# Changing a nanobody against UPF0178 protein CMD54_07885

The target, UPF0178 protein CMD54_07885 from Gammaproteobacteria: MAPEINVKITERFIIWVDADACPRPVKTLIYRASDRLNIPVVLVANGFLQKPPHPLVSIVQVSKGFDVADNVILESMNSGDLVITQDVPLASEVVARGGYGLNPRGSWYDKESVESYLRRRNEREEMREAGLVRGGPQPFSQRNTQQFARVFDQFLARLNRL

The starting binder, a 121-residue nanobody (VHH): QVQLVESGGGLVQAGGSLRLSCAASGFTGRILISHWYRQAPGKEREWVAAINWDTGSTHYADSVKGRFTISRDNAKNTVYLQMNSLKPEDTAVYYCNVLIYLSTLKVEQYWGQGTQVTVSA

Here is the predicted structure of the unmutated complex.
């Protein structure tokens, strides 16, 4: 029995992707879900991005500049939309506006986790600037992709039940 | 077919004002967000302002904040840009951009043809 996406005439659900920082394997999972469930996906990118061959996937290319992509996402989304991003300040605003923020590594943002993420990021950046640690976060892995797939599919299954 | 018709450009002296309009038609669906972009000769296109059509929330590039106001009229599917205290640096072709959630569930971006704004010293 094929699942039905239950979108009321006055309601909508859109997946917004901060595409500049979204790994290709994660994008692939999002595109498959878009095809399977008829979910519109909007890729927001500063640079050129070739439109993938998926009918409900669209690209919004934005000018270079401070926070332009973040602003497009925040000003276009509604409560209940899903935003895929690694940018903690953007995720904080998404959650504050009643949206869902999901990190490409498969972690949900919420009020408490956003504060913790910001604190750890600031501490690590200060240590790196002071020469106390080397390198950045761990490289994106297949385990990260599997975790994202699990969390993402579980979320969409619950949403689609409605 | 979706059409965007921009108007309101022209020549104005520094310190003057202009109001741009962009009317969208030819679709079944609703506008999610409208933007204004501009492009000066020999420069890359830059984002200027945005408005959320559900909430009316607005955002502006730093270079125009306090001088430009974006607004919309839901009944006319029209977005406006009120430009005050114009400077020669504001000289550009201004483009309307709309993101539309179509009844087919597609989210599509559309561009206007542009309207010239020229601010003389």
């Amino acid at each position: 029995m094929a699942p039905e996406i239950n979108v009321k005439i006055t309601e909508r659900f859109i997946i917004w992707v901060d595409a500049d920082a979204c790994p290709r394997p994660v994008k692939t999972l999002i595109y498959r879900a878009s095809d399977r469930l008829n979910i519109p996906v909007v890729l927001v990118a500063n640079g050129f991005l070739q439109k993938p061959p998926h009918p409900l996937v669209s690209i919004v290319q934005v000018s270079k500049g401070f926070d332009v992509a973040d602003n497009v996402i925040l000003e276009s989304m509604n409560s209940g939309d899903l935003v895929i991003t690694q940018d903690v300040p953007l995720a904080s605003e998404v959650v504050a506006r009643g949206g869902y923020g999901l990190n490409p590594r498969g972690s949900w943002y919420d009020k408490e986790s956003v504060e913790s993420y910001l604190r750890r990021r600031n501490e690590r950046e200060e240590m790196r600037e002071a020469g106390l640690v080397r390198g950045g976060p761990q490289p994106f892995s297949q385990r990260n992709t599997q975790q994202f797939a699990r969390v993402f599919d579980q979320f969409l299954a619950r949403l689609n039940r409605l | 077919q979706v059409q965007l018709v921009e108007s309101g450009g022209g020549l104005v002296q520094a310190g003057g004002s202009l109001r741009l309009s962009c009317a969208a038609s030819g679709f079944t669906g609703r506008i999610l967000i409208s933007h204004w972009y501009r492009q000066a000769p020999g420069k890359e296109r830059e984002w200027v302002a945005a408005i959320n059509w559900d909430t009316g929330s607005t955002h502006y590039a730093d270079s125009v904040k306090g001088r430009f106001t974006i607004s919309r009229d839901n009944a006319k599917n029209t977005v406006y840009l009120q430009m005050n205290s114009l400077k020669p640096e504001d000289t550009a072709v201004y483009y309307c951009n709309v993101l539309i959630y179509l009844s087919t569930l597609k989210v599509e971006q559309y561009w206007g043809q542009g309207t010239q704004v020229t601010v003389s010293a």

Every structure and binding effect described here was computed, and none was measured. Residues are numbered sequentially along each chain, without an antibody numbering scheme.

The site combined target strands, including I14, W16, V42, S58 and V60, with a helical stretch carrying V68, N71, V72, E75 and S76. Loop residues such as R12, L56 and N78 bordered it. The binder's CDR3 lay mainly against the strands, CDR2 and framework W47 faced the helix, and CDR1 reached both.

Each design was made from, and compared with, the best one so far, called the baseline.

## Design 1: L32T

With L32T, the predicted affinity fell sharply. In CDR1, L32 had rested against target R12 and W16, but the variant could not be placed reliably on the target. Threonine is shorter and branches next to the backbone, so it may have failed to reach that surface. The change was dropped.

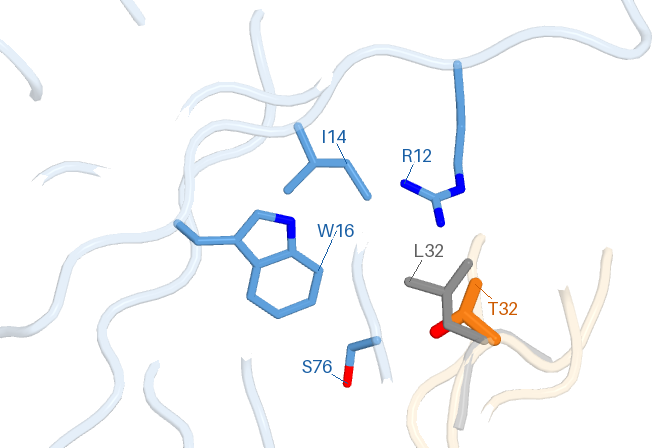
L32T overlaid on the baseline pose near target R12, I14 and W16, with the old side chain gray, the new one orange and target residues blue. Only one of the repeated predictions is pictured each time, with dashes for its possible hydrogen bonds; a bond that most other predictions lack is treated as absent in the text.

## Design 2: V107R

Variant V107R was predicted to bind far more weakly and was discarded. In CDR3, V107 had nestled against target I14, P40 and V42 while its backbone hydrogen-bonded to S58. With arginine, no dependable complex emerged. A long, charged side chain was probably a poor match for this nonpolar patch.

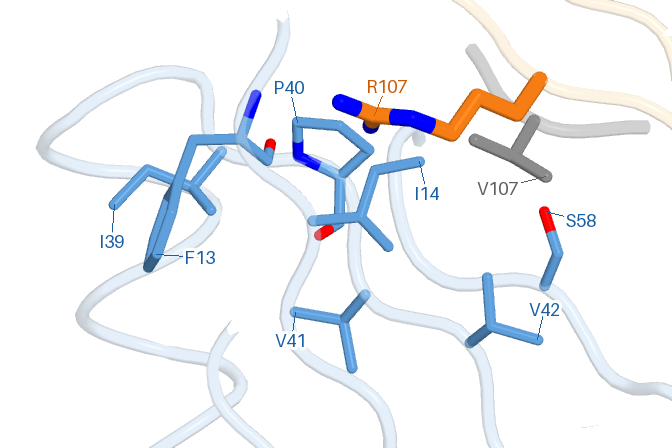
V107R overlaid on the baseline pose near target I14, P40, V42 and S58.

## Design 3: L32F/L99R

As for L32F/L99R, the binder ended up binding much worse in the model, and neither change was kept. L32 had contacted target R12 and W16, and CDR3 residue L99 had covered W16 and V60. The variant's position on the target was uncertain. A rigid ring at 32 or a buried charge at 99 could each have been responsible.

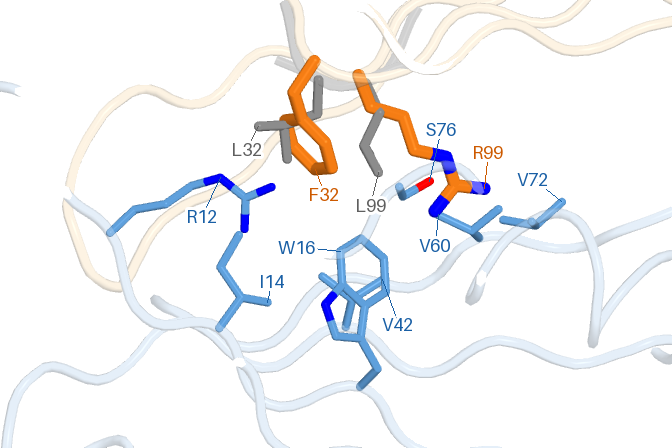
L32F/L99R overlaid on the baseline pose near target R12, W16 and V60.

## Design 4: L32Y

The L32Y change seemed to hurt predicted binding badly. Leucine's contacts with target R12 and W16 again gave way to an unreliable placement. Tyrosine can stack against arginine or tryptophan, but its bulky ring may not have fitted here. The starting design remained the baseline.

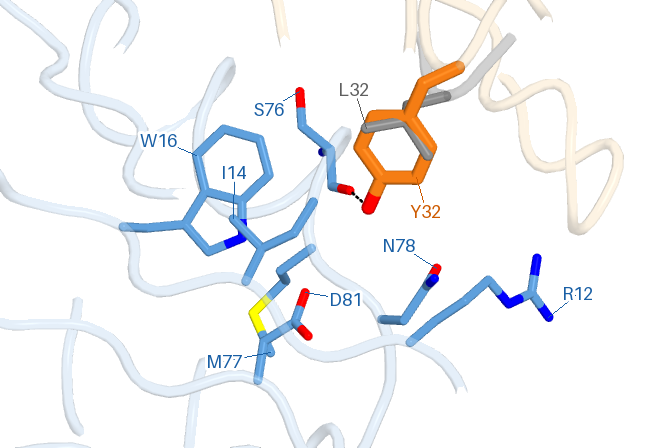
L32Y near target R12, I14, W16 and S76.

## Design 5: R30N

Predicted binding strength for R30N was higher than for the baseline. In CDR1, R30 had only grazed target R12, and N30 made no lasting contact. Elsewhere, binder L32 gained contact with target S76 and binder N52 gained a hydrogen bond to E75, while binder I33 eased away from E75.

Removing a positive charge near R12 may have relieved repulsion and let the loops settle. R30N was carried forward.

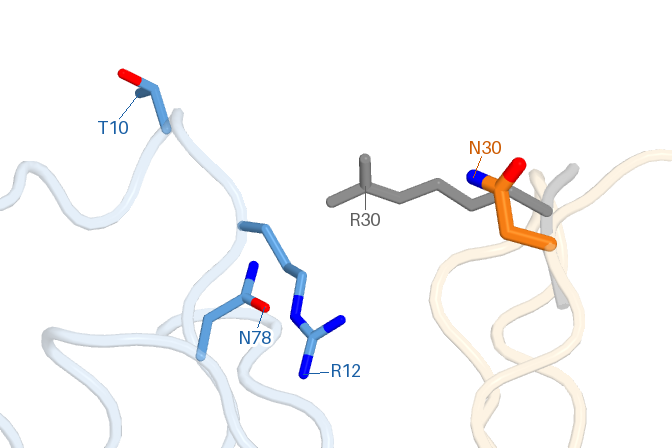
R30N near target T10, R12 and N78.

## Design 6: I33V/Y101H

Due to I33V/Y101H, the modelled interaction was undermined. In CDR1, V33 sat against target E75 and S76, which I33 had only brushed. In CDR3, however, H101 kept just faint contact with target R12 and I14, where Y101 had fitted closely.

Binder D54 gained a hydrogen bond to target N78, but the binder-to-target contacts L32–S76, W47–V68 and N52–E75 (a side-chain hydrogen bond) were lost. The smaller ring at 101 was a plausible cause, although neither change was tested alone. Both were dropped.

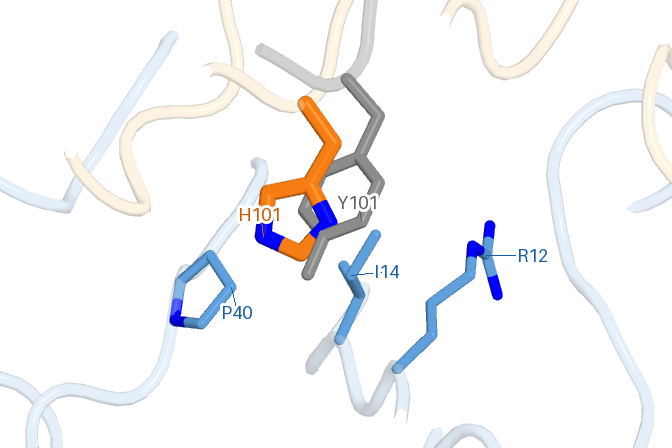
Y101H near target R12, I14 and P40.

## Design 7: N52K

With N52K, the computed affinity fell. In CDR2, N52 had hydrogen-bonded to both the backbone and side chain of target E75. K52 bonded to the backbones of E75 and M77, and binder I33 regained contact with E75, but the side-chain bond disappeared.

Despite the opposite charges, lysine formed no salt bridge with E75. Compact asparagine perhaps suited the space better, and it was retained.

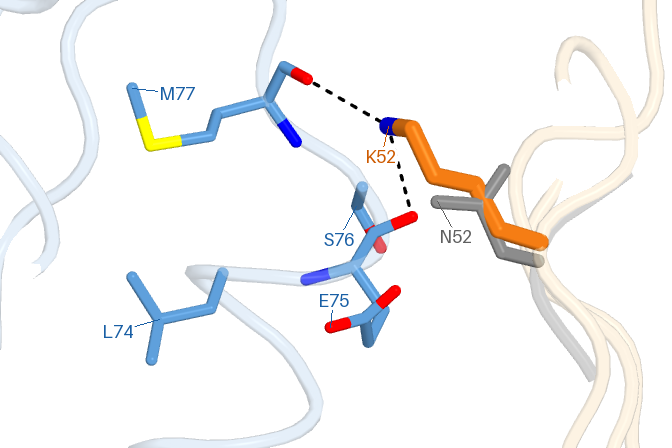
N52K near target E75, S76 and M77.

## Design 8: L105G

Variant L105G was predicted to lower affinity greatly and was set aside. In CDR3, L105 had leaned on target L56. The variant docked differently, with G105 only skimming target V72. Glycine removes the side chain and loosens the backbone, and either effect could have unsettled the loop.

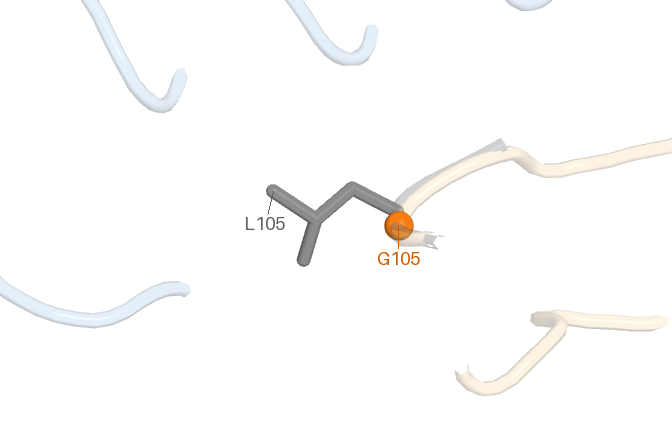
L105G with the earlier binder overlaid on the variant's pose, and no target residue close enough to draw.

## Design 9: I33S

As for I33S, the binder ended up with better predicted binding. I33 had lightly touched target N71, V72, E75 and S76, whereas S33 sat against S76 and hydrogen-bonded to it. Binder L32, H35 and W47 gained contacts with target I14, V72 and N71, respectively, though binder N52 lost its side-chain bond to E75.

A small hydroxyl-bearing residue probably let CDR1 approach the helix while supplying a polar partner. The baseline became R30N/I33S.

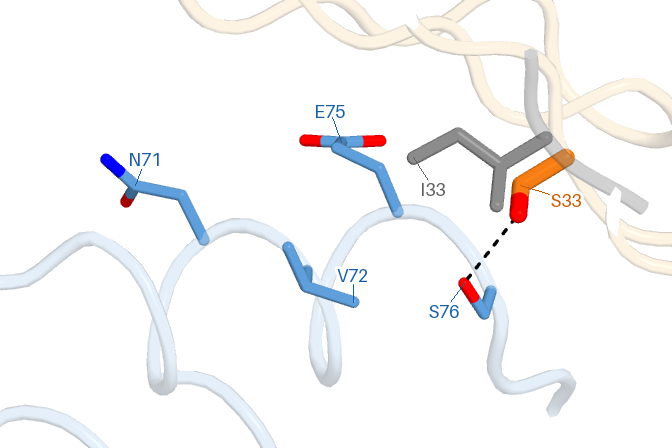
I33S near target N71, V72, E75 and S76.

## Design 10: T58S

The T58S change seemed to do little to predicted binding and was not adopted. Both residues made only glancing contact with target E75 from CDR2, suggesting that threonine's methyl group contributed little. A salt bridge between binder D54 and target R12 was lost without evident cost.

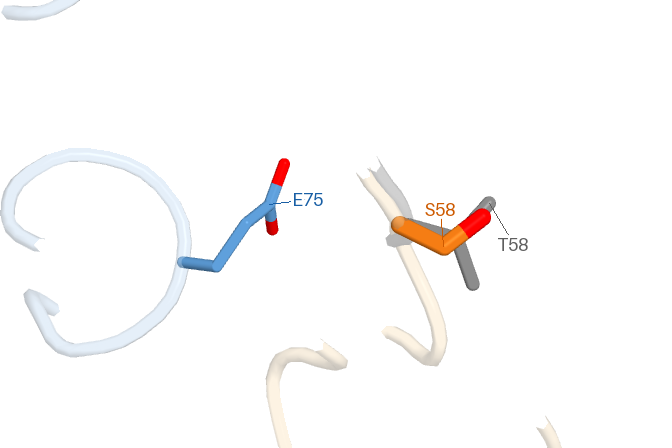
T58S near target E75.

## Design 11: A50E

Modelled binding strength for A50E was lower than for the baseline. In CDR2, A50 had sat against target E75, and E50 reached N71 as well. However, binder H35 lost target V72, and binder W47 lost both its contact with V68 and its backbone hydrogen bond to S63.

A larger, negative side chain beside E75 probably pushed this face of the binder away. The change was dropped.

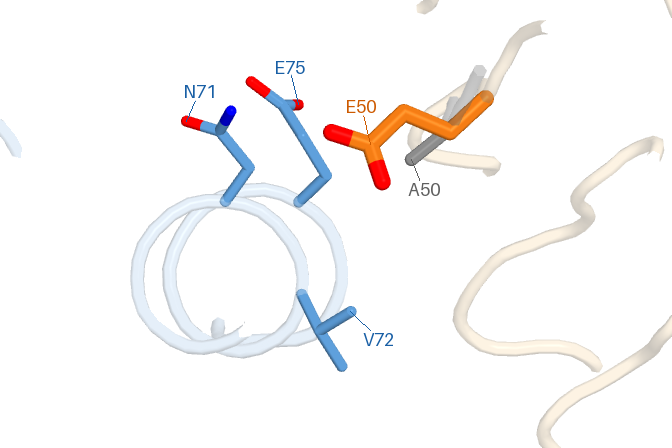
A50E near target N71, V72 and E75.

## Design 12: S34A/A50S

Due to S34A/A50S, the predicted interaction was reinforced. Position 34 in CDR1 had no persistent target contact before or after, and S50 lay against target E75 as alanine had. In CDR3, Q109 gained a hydrogen bond to the backbone of target Q61, while K106 came near the like-charged target K51.

The local contacts did not explain the gain, and neither change could be credited alone. Both were kept, making the baseline R30N/I33S/S34A/A50S.

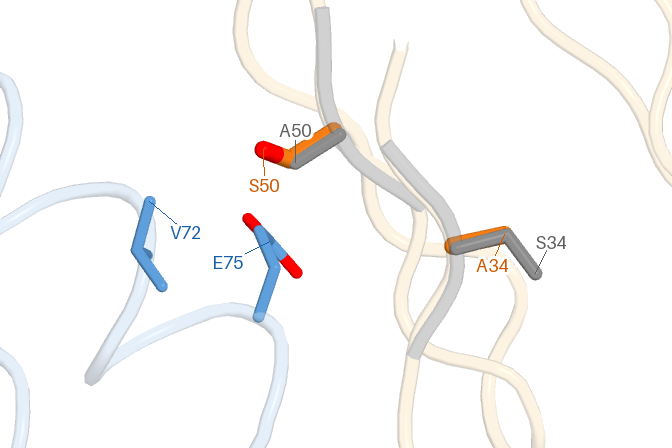
S34A/A50S near target V72 and E75.

## Design 13: S57D

With S57D, the predicted affinity fell. In CDR2, S57 had hydrogen-bonded to target E75 and R97. The variant adopted another pose, with D57 against target P55. Aspartate might have paired with R97, but it cannot ordinarily donate a side-chain hydrogen bond to E75 and would likely repel it. Serine was retained.

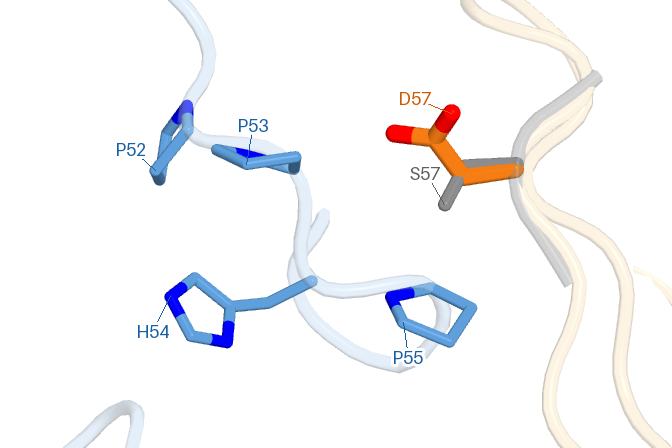
S57D near target P52, P53, H54 and P55, with the earlier binder overlaid on the variant's pose.

## Design 14: L105M

Variant L105M was predicted to preserve affinity. Leucine's firm contact with target L56 became light contacts with N38, P40 and L56. Taken with L105G, this suggested that a sizeable nonpolar side chain mattered here more than its exact fit. The baseline was unchanged.

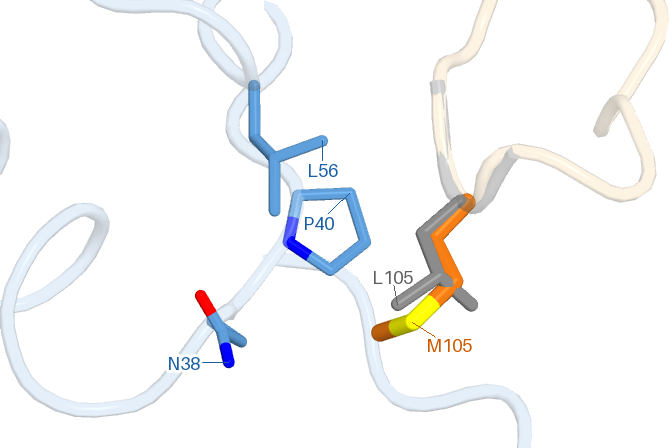
L105M near target N38, P40 and L56.

## Design 15: L32Q

As for L32Q, the binder ended up binding about as well as before in the model. L32 had by now been lying against target I14 and W16. Q32 instead hydrogen-bonded to R12 and the backbone of S76, while binder V107 gained contact with I14. These contacts may have offset the lost nonpolar surface. The change was not kept.

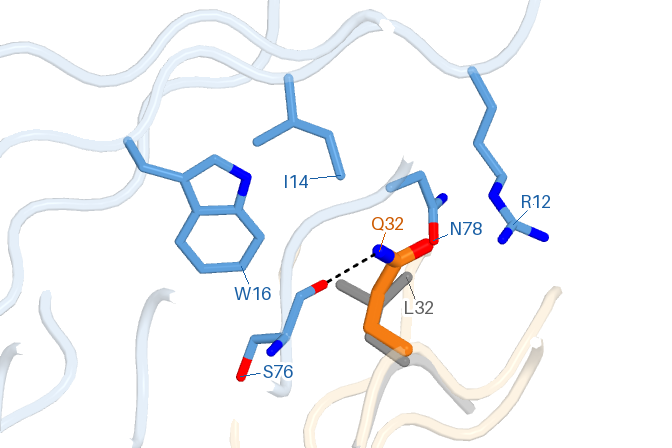
L32Q near target R12, I14, W16 and S76.

## Design 16: L32M

The L32M change seemed to make little difference to predicted binding, so leucine stayed. M32 kept the contacts with target I14 and W16 and added R12. Binder K106 also moved away from target K51, with no net benefit.

Methionine and glutamine, like leucine, are flexible and unbranched next to the backbone, which may explain why they fared better than threonine or tyrosine. They were tested on a later baseline, however, so the comparison was imperfect.

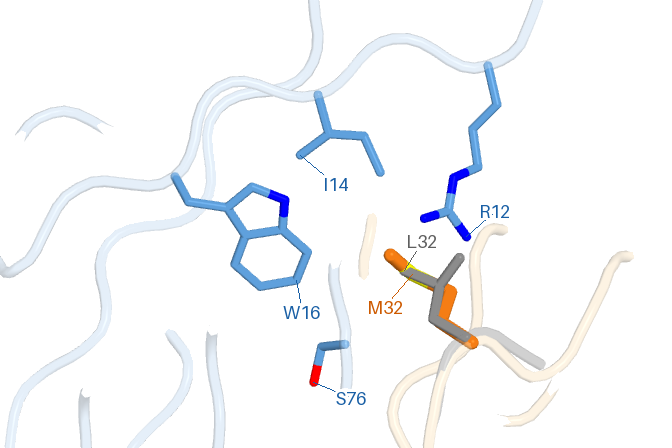
L32M near target R12, I14 and W16.

## The best design: R30N/I33S/S34A/A50S

The final sequence was: QVQLVESGGGLVQAGGSLRLSCAASGFTGNILSAHWYRQAPGKEREWVASINWDTGSTHYADSVKGRFTISRDNAKNTVYLQMNSLKPEDTAVYYCNVLIYLSTLKVEQYWGQGTQVTVSA

This was design 12. It was predicted to bind far better than the starting nanobody, and its interface was modelled with confidence.

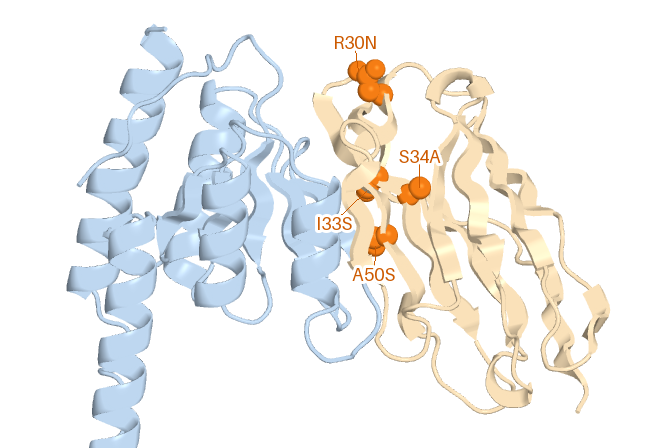
The final complex, with the target pale blue, the binder pale orange and the side chains that differ from the start as orange spheres.

## What this target wants from a binder

On the strand side, the predictions favored nonpolar cover: binder L99 over target W16 and V60, Y101 against R12, I14 and P40, and V107 against V42, with its backbone bonded to S58. Arginine at 107 fared badly, while the evidence for 99 and 101 came only from paired changes. Position 105, beside target L56, accepted leucine or methionine but not glycine. Position 32 accepted leucine, methionine or glutamine, whereas designs with threonine or an aromatic ring there did poorly.

Along the helix, the predictions favored compact, uncharged polar residues: serine at 33 for target S76, asparagine at 52 for the backbone of E75 and M77, and serine at 57 for E75 and R97. They also favored a small residue at 50, with serine appearing alongside A34 in the best design. Binder H35, W47 and H59 completed this face but were never varied.

Added charge was the recurring thing to avoid. Acids at 50 or 57 and lysine at 52, all near target E75, weakened predicted binding, while replacing the arginine at 30, near target R12, with asparagine strengthened it.